A histidine sits midway along the binding site on this HAD family hydrolase from Rhodobacterales, between a valine-rich strand and a scattering of glutamates. The binder is a 125-residue nanobody. All structures and binding outcomes described here are computational estimates, and none has been measured.

Target sequence: MKFDAVIFDLDGTLIDTEALGWQAGRRAFAEQGIDLEEDLFHQLVGRDKQTGGAIIRARYDDVDMAQIERRWAEIVGELYATDGIPHKPGLLDALAAVDAAGLPKAICTSSQQGEAELKMTATGLHSHFDVVVTVAHVENAKPAPEPYLLAAQQLGVAPGRALAFEDSETGAQAAFAAGLTVVQVPDVIPSSRRFAHFVADDLMAGLKWAGIIG

Starting nanobody: QVQLVETGGGLVQAGGSLRLSCAASGRTFRLYYMAWFRQAPGTEREFVALISKDGKTEYADSVKGRFVISRDNDKNMAYLQMNSLKSEDTAIYYCGAVRVLVLKLDSLEKLIPYWGQGTQVTVSS

Numbering runs sequentially along each chain, without an antibody scheme. The histidine is the target's H137, and in the starting model the nanobody's CDR3 reaches it with R99 and L101. R99 also forms a salt bridge with target E146, while L101 pairs backbone to backbone with target V132 in the strand. Farther along CDR3, K104 meets target D130. From CDR1, R27 and R30 form salt bridges with target E139.

The first mutant carries S107→E in CDR3, and its predicted binding is much weaker. The original serine just grazes D130, in a loop of the target. With glutamate, the nanobody cannot be placed reliably, so there are no new contacts to read. Repulsion between neighboring carboxylates is one possible cause, and the longer side chain is another.

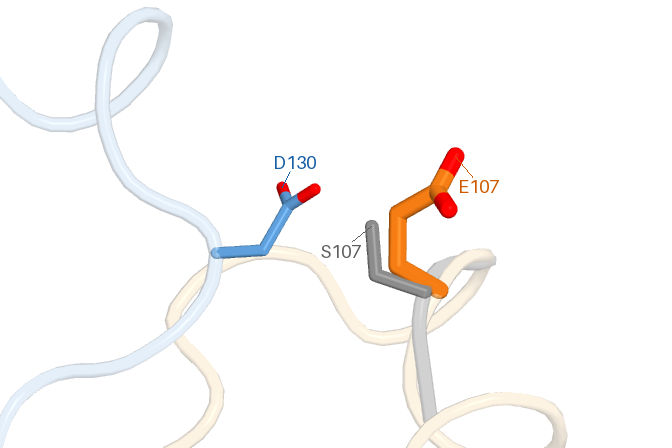
S107→E near target D130, with the old side chain in gray, the new one in orange and the target residue in blue. Dashes in these pictures mark polar contacts in a single prediction; the text follows the consensus of the predictions, so the two can differ.

P113→G, also in CDR3, is predicted to weaken binding relative to the start. The proline lightly touches Q154 on a target helix, whereas glycine makes no lasting contact, and the nanobody's R99 stops resting against target H137. Proline restricts the backbone and glycine frees it, so a looser CDR3 may explain an effect this far along the loop.

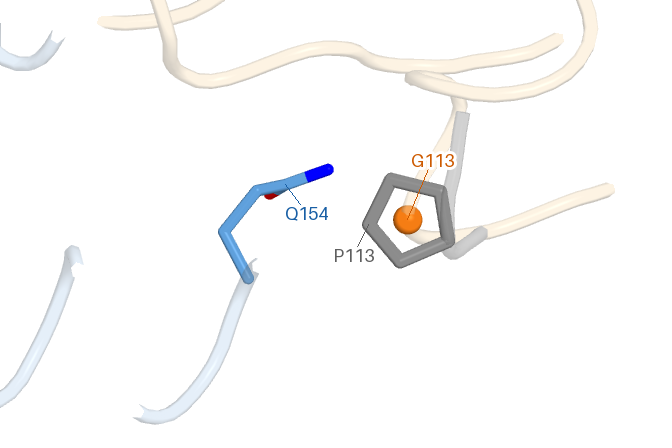
P113→G beside target Q154.

At the same position, P113→E is predicted to be severely damaging. The light contact with target Q154 gives way to a complex with no dependable arrangement. Like glycine, glutamate removes the proline's restraint, and it also brings negative charge toward an already acidic site, which may account for the larger penalty.

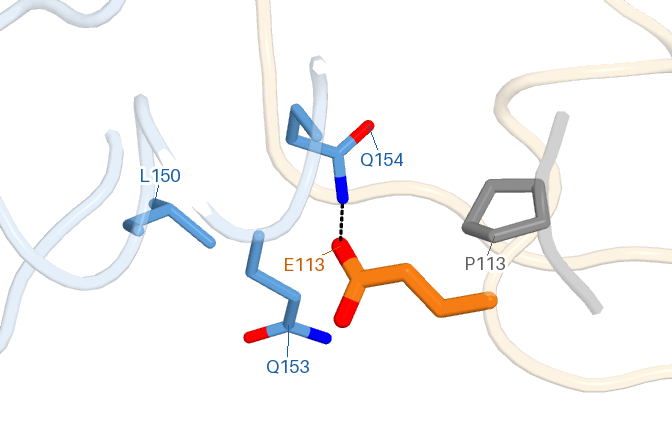
P113→E with target L150, Q153 and Q154.

Changing V100→N in CDR3 is predicted to weaken binding greatly. The valine lies against target Q154, between the two nanobody residues that hold H137. Asparagine is similar in size, but its amide is costly to shield from water without hydrogen-bond partners. That suggests a need for a nonpolar side chain, although the mutant's model is too uncertain to confirm it.

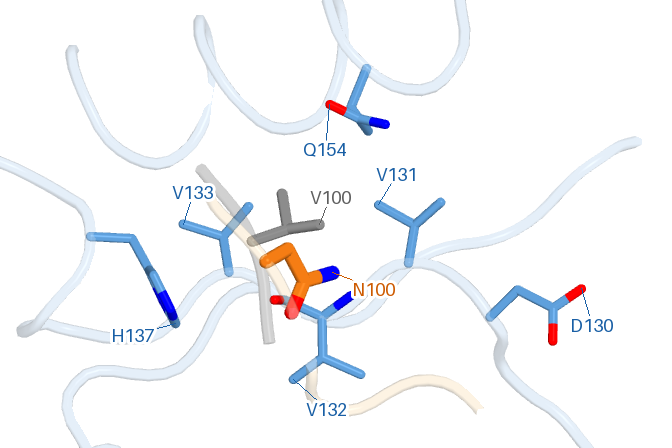
V100→N laid onto the earlier design's pose, with target D130 through V133, H137 and Q154.

In CDR1, L31→A makes predicted binding far weaker than at the start. Leucine leans on V138 in a target loop, and the shorter alanine finds no steady partner. The nanobody's T28 and K53 also lose their contacts with target E139 and A136, and R99 leaves target L150. CDR3 picks up contacts with target F129, V131 and L150 through V100 and L103, but these do not compensate. The leucine seems to seat this whole side of the interface.

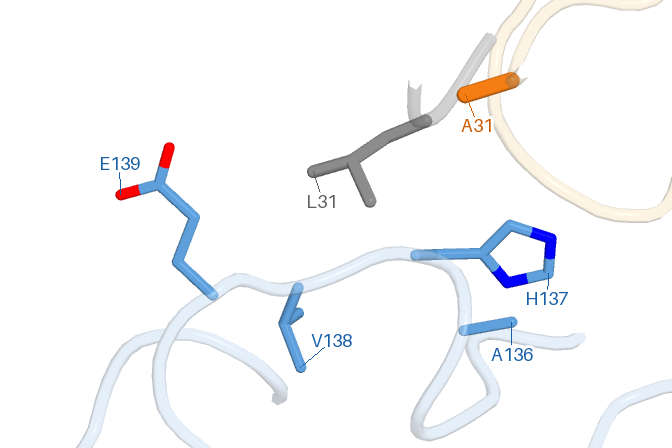
L31→A facing target A136, H137, V138 and E139.

The next mutant combines T28→V in CDR1, S52→F in CDR2 and R99→Y in CDR3, and is predicted to be very damaging. Originally, T28 touches target E139, S52 brushes target Q113, and R99 ties together target H137, E146 and L150. No trustworthy complex emerges afterward. Tyrosine cannot replace the salt bridge to E146, which makes R99→Y a natural suspect, but the three effects cannot be separated.

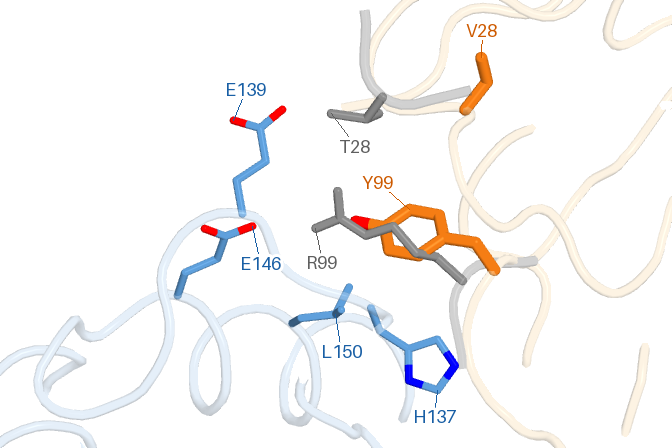
R99→Y and T28→V with target H137, E139, E146 and L150.

With L101→T in CDR3, predicted binding is much weaker. The leucine nestles among target Q113, E117, V132, T134 and H137, while its backbone hydrogen-bonds to V132 and H137. The threonine mutant has no well-defined docking. Threonine could make the same backbone bonds in principle, so the likelier problem is that its short, polar side chain cannot fill the space between the target's helices and strand.

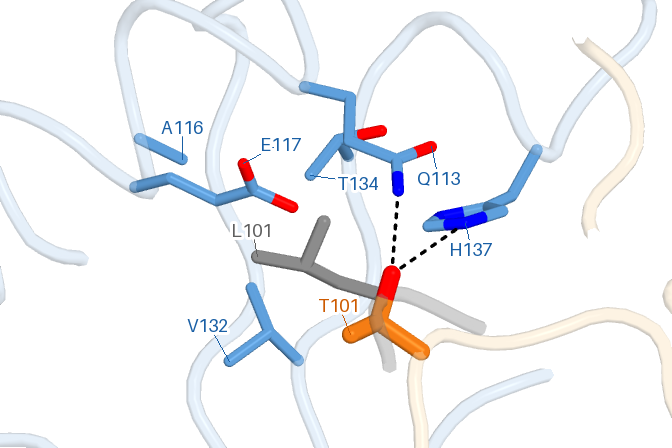
L101→T among target Q113, A116, E117, V132, T134 and H137.

S107→R is predicted to weaken binding sharply, leaving the starting nanobody as the best design so far. Arginine might be expected to turn the serine's glancing contact with target D130 into a salt bridge, yet the mutant has no reliable bound position. Since both charges fare badly here, side-chain size may matter more than the sign of the charge.

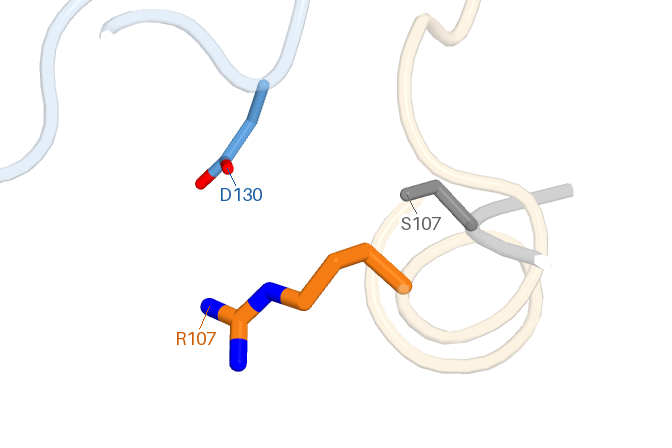
S107→R near target D130.

Together, Y33→N in CDR1, S52→R in CDR2 and P113→N in CDR3 are predicted to strengthen binding. The nanobody's N113 now hydrogen-bonds to target Q154, which proline only grazed. N33 gives up the tyrosine's hydrogen bond to target Q113 and merely skims Q113 and H137, while R52 touches Q113 as lightly as serine did. Elsewhere, the nanobody's L31 gains contact with target H137, and its Y114 loses a hydrogen bond to target Q153. The bond to Q154 is a plausible contributor, though no single change can take the credit. All three are carried forward.

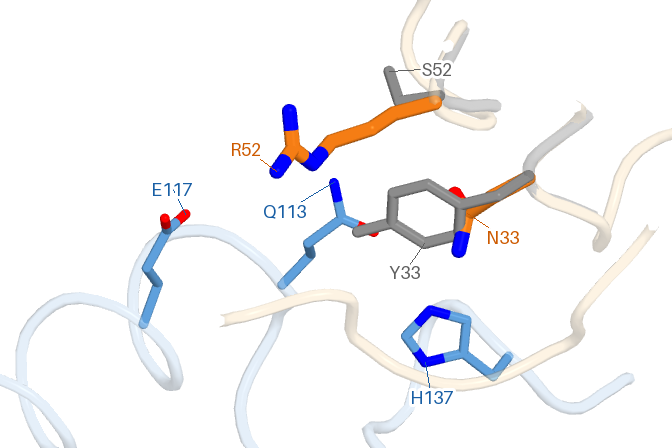
Y33→N and S52→R with target Q113, E117 and H137.

On this new background, K53→T in CDR2 is predicted to be advantageous. Lysine rests against target A136, whereas threonine hydrogen-bonds to target Q113, giving that glutamine a polar partner again. In CDR3, V100 gains contact with target V132, and L101 loses its backbone bond to target H137. A short hydroxyl-bearing side chain has little freedom to lose on binding, which may favor the exchange. T53 joins the best design so far.

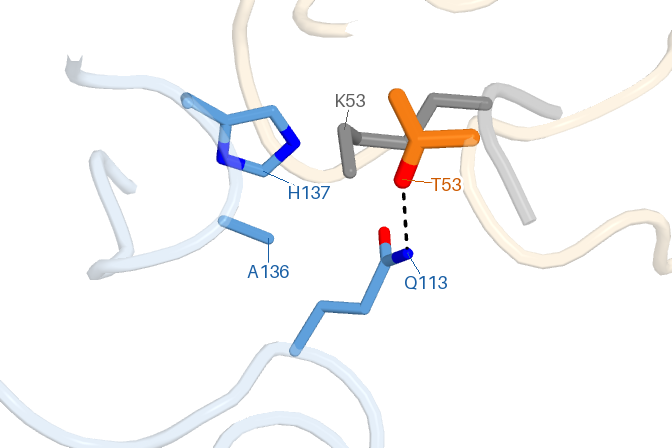
K53→T with target Q113, A136 and H137.

S107→T is predicted to be tolerated, with binding about the same. In the best design so far, S107 hydrogen-bonds to target D130, while threonine makes only a faint contact. That bond therefore appears dispensable, and a small neutral residue seems to fit where long charged ones do not. Serine is retained.

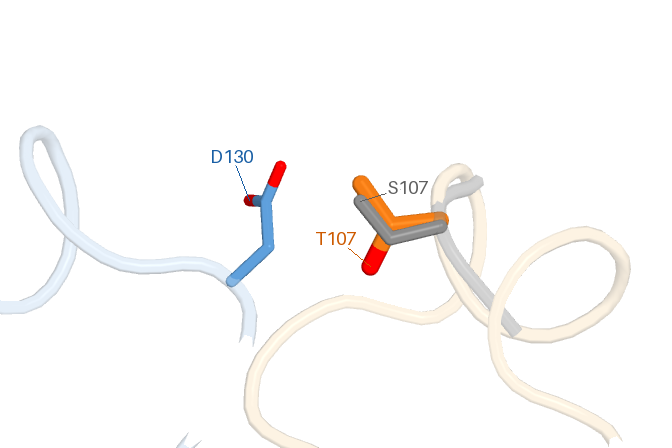
S107→T near target D130.

A mutant with R30→S, S107→T and N113→R has weaker predicted binding. S30 in CDR1 loses the arginine's slight contact with target E139, and T107 again only brushes target D130. R113 lies along target Q153 and Q154 and hydrogen-bonds to their backbones, replacing the asparagine's bond to Q154. The rest of CDR3 adjusts: L101 regains its bond to target H137, but L101 and L103 lose touch with target A116 and E117, respectively. Because S107→T alone is neutral, the cost probably comes from the other changes or their combination. None is kept.

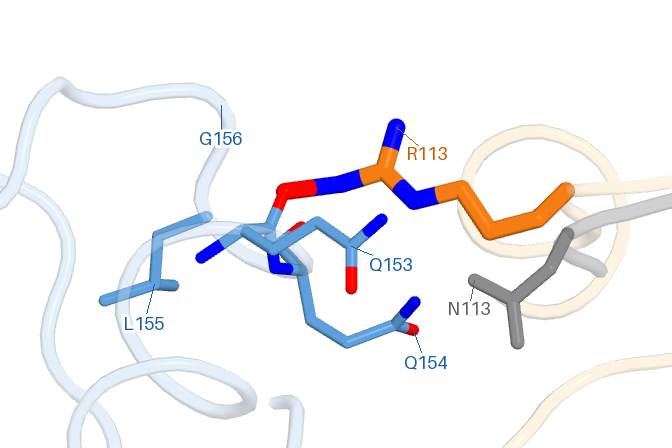
N113→R with target Q153, Q154, L155 and G156.

Predicted binding is stronger with L111→F in CDR3. In the best design so far, the leucine contributes just a backbone hydrogen bond to target Q154. Phenylalanine keeps it and also settles against target D130 and V131, so the broader ring probably covers the start of the strand more fully. The nanobody's V100 shifts from target V132 to V131, while N33 hydrogen-bonds to target Q113 and R52 presses against it. Some CDR3 contact with target A116 and E117 is lost. F111 is carried forward.

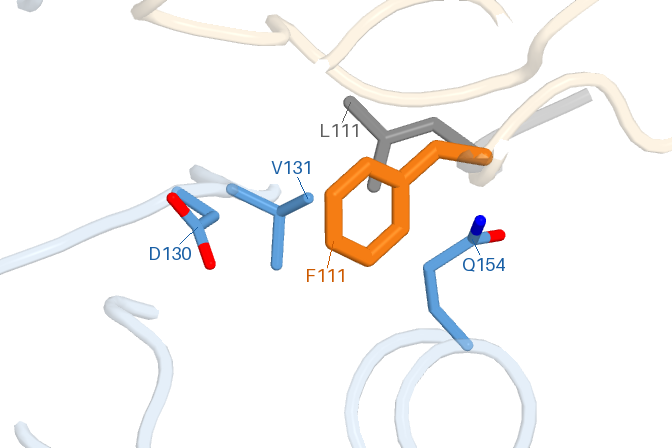
L111→F with target D130, V131 and Q154.

Combining R52→Y, R99→L and V100→F is predicted to be highly damaging. By this stage R52 forms a salt bridge with target E117, R99 has its bridge to target E146, and V100 fits among target V131, V133, L150 and Q154. The mutant removes both positive charges and puts a large ring in the valine's place. Lost charge pairing or crowding could be responsible, but the complex is too uncertain to say.

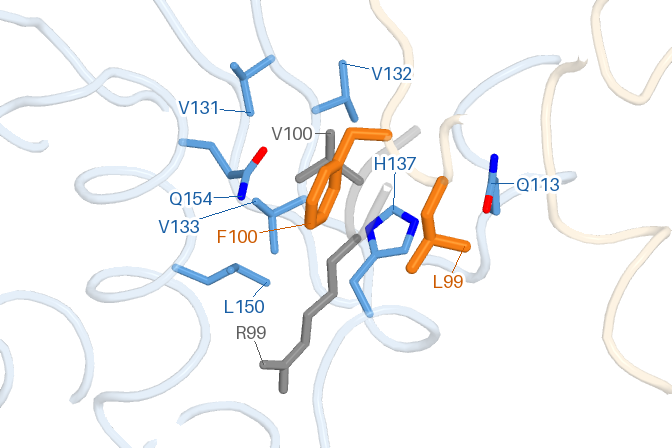
V100→F and R99→L with target Q113, V131 through V133, H137, L150 and Q154.

R52→T alone leaves predicted binding essentially unchanged. Threonine maintains the contact with target Q113 but gives up the salt bridge to target E117. That bridge seems to add little, perhaps because the nanobody's K56 also pairs with E117 in the best design so far. Arginine stays.

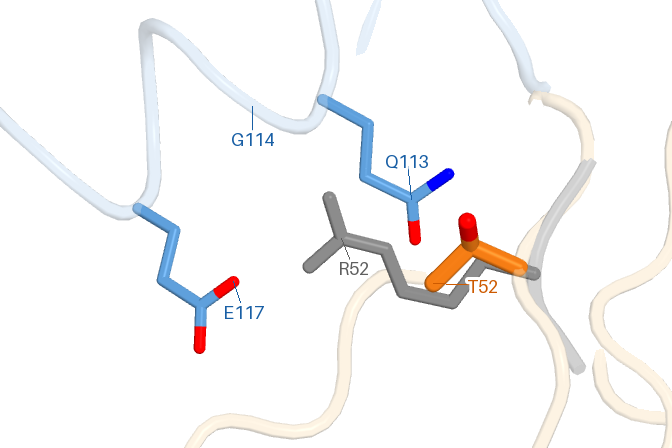
R52→T with target Q113, G114 and E117.

V102→K in CDR3 is predicted to weaken binding substantially. The valine only skims target D130 and V131, whereas lysine lies against D130, forms a salt bridge with it and hydrogen-bonds to its backbone. However, the neighboring L103 loses its backbone bond to target H126 and its contact with target F129, while picking up target E117, and V100 parts from target L150. The lysine may win its contacts by pulling the loop out of a better fit.

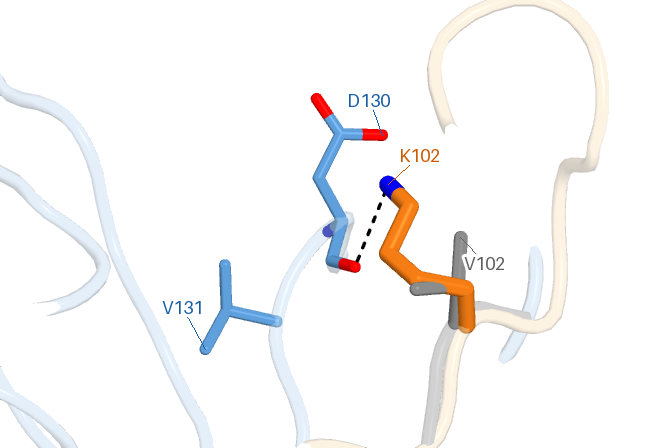
V102→K with target D130 and V131.

With V100→S, L101→Y and F111→R together, predicted binding is far weaker than for the best design so far. The three original CDR3 side chains cover target V131, V132 and V133, and the mutant cannot be docked with confidence. Their replacements are all more polar and differently shaped, so a loss of nonpolar fit is a reasonable inference, though each change's share is unknown.

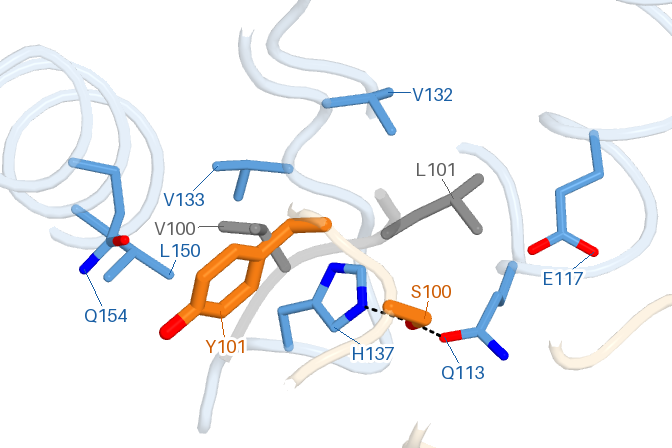
L101→Y and V100→S with target Q113, E117, V132, V133, H137, L150 and Q154.

The best design overall carries Y33→N, S52→R, K53→T, L111→F and P113→N. Its interface is modelled with confidence, and its predicted binding is far stronger than that of the start.

Final nanobody: QVQLVETGGGLVQAGGSLRLSCAASGRTFRLYNMAWFRQAPGTEREFVALIRTDGKTEYADSVKGRFVISRDNDKNMAYLQMNSLKSEDTAIYYCGAVRVLVLKLDSLEKFINYWGQGTQVTVSS

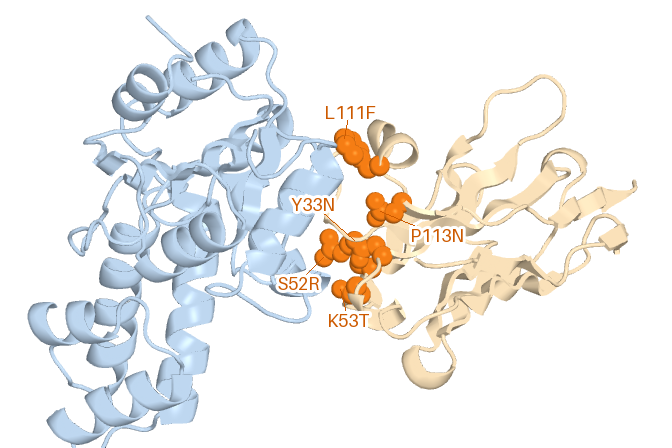
The final complex, with the target in pale blue, the nanobody in pale orange and the side chains that differ from the start as orange spheres.

For this target, the predictions favor a CDR3 that runs along the valine-rich strand, with L101 and L103 bonding backbone to backbone with target V132 and D130. The side chains covering this region are nonpolar: a compact valine at 100, leucines at 101 and 103, and an aromatic ring at 111. In CDR1, a leucine at 31 reaches target H137 and V138.

Around that core, the favored design pairs R27, K56, R99 and K104 with target E139, E117, E146 and D130, respectively, although none of these is tested alone. Short polar side chains serve the glutamines, with T53 and N33 bonding to target Q113 and N113 to target Q154. Of these, only T53 has its benefit isolated. Nanobody position 52 accepts arginine or threonine, and 107 accepts serine or threonine.

The predictions disfavor shrinking the nanobody's L31, making 100 or 101 polar, placing long charged side chains at 102 or 107, and putting glycine or glutamate at 113. Even on this acidic surface, they favor preserving the fit of CDR3 over adding another salt bridge.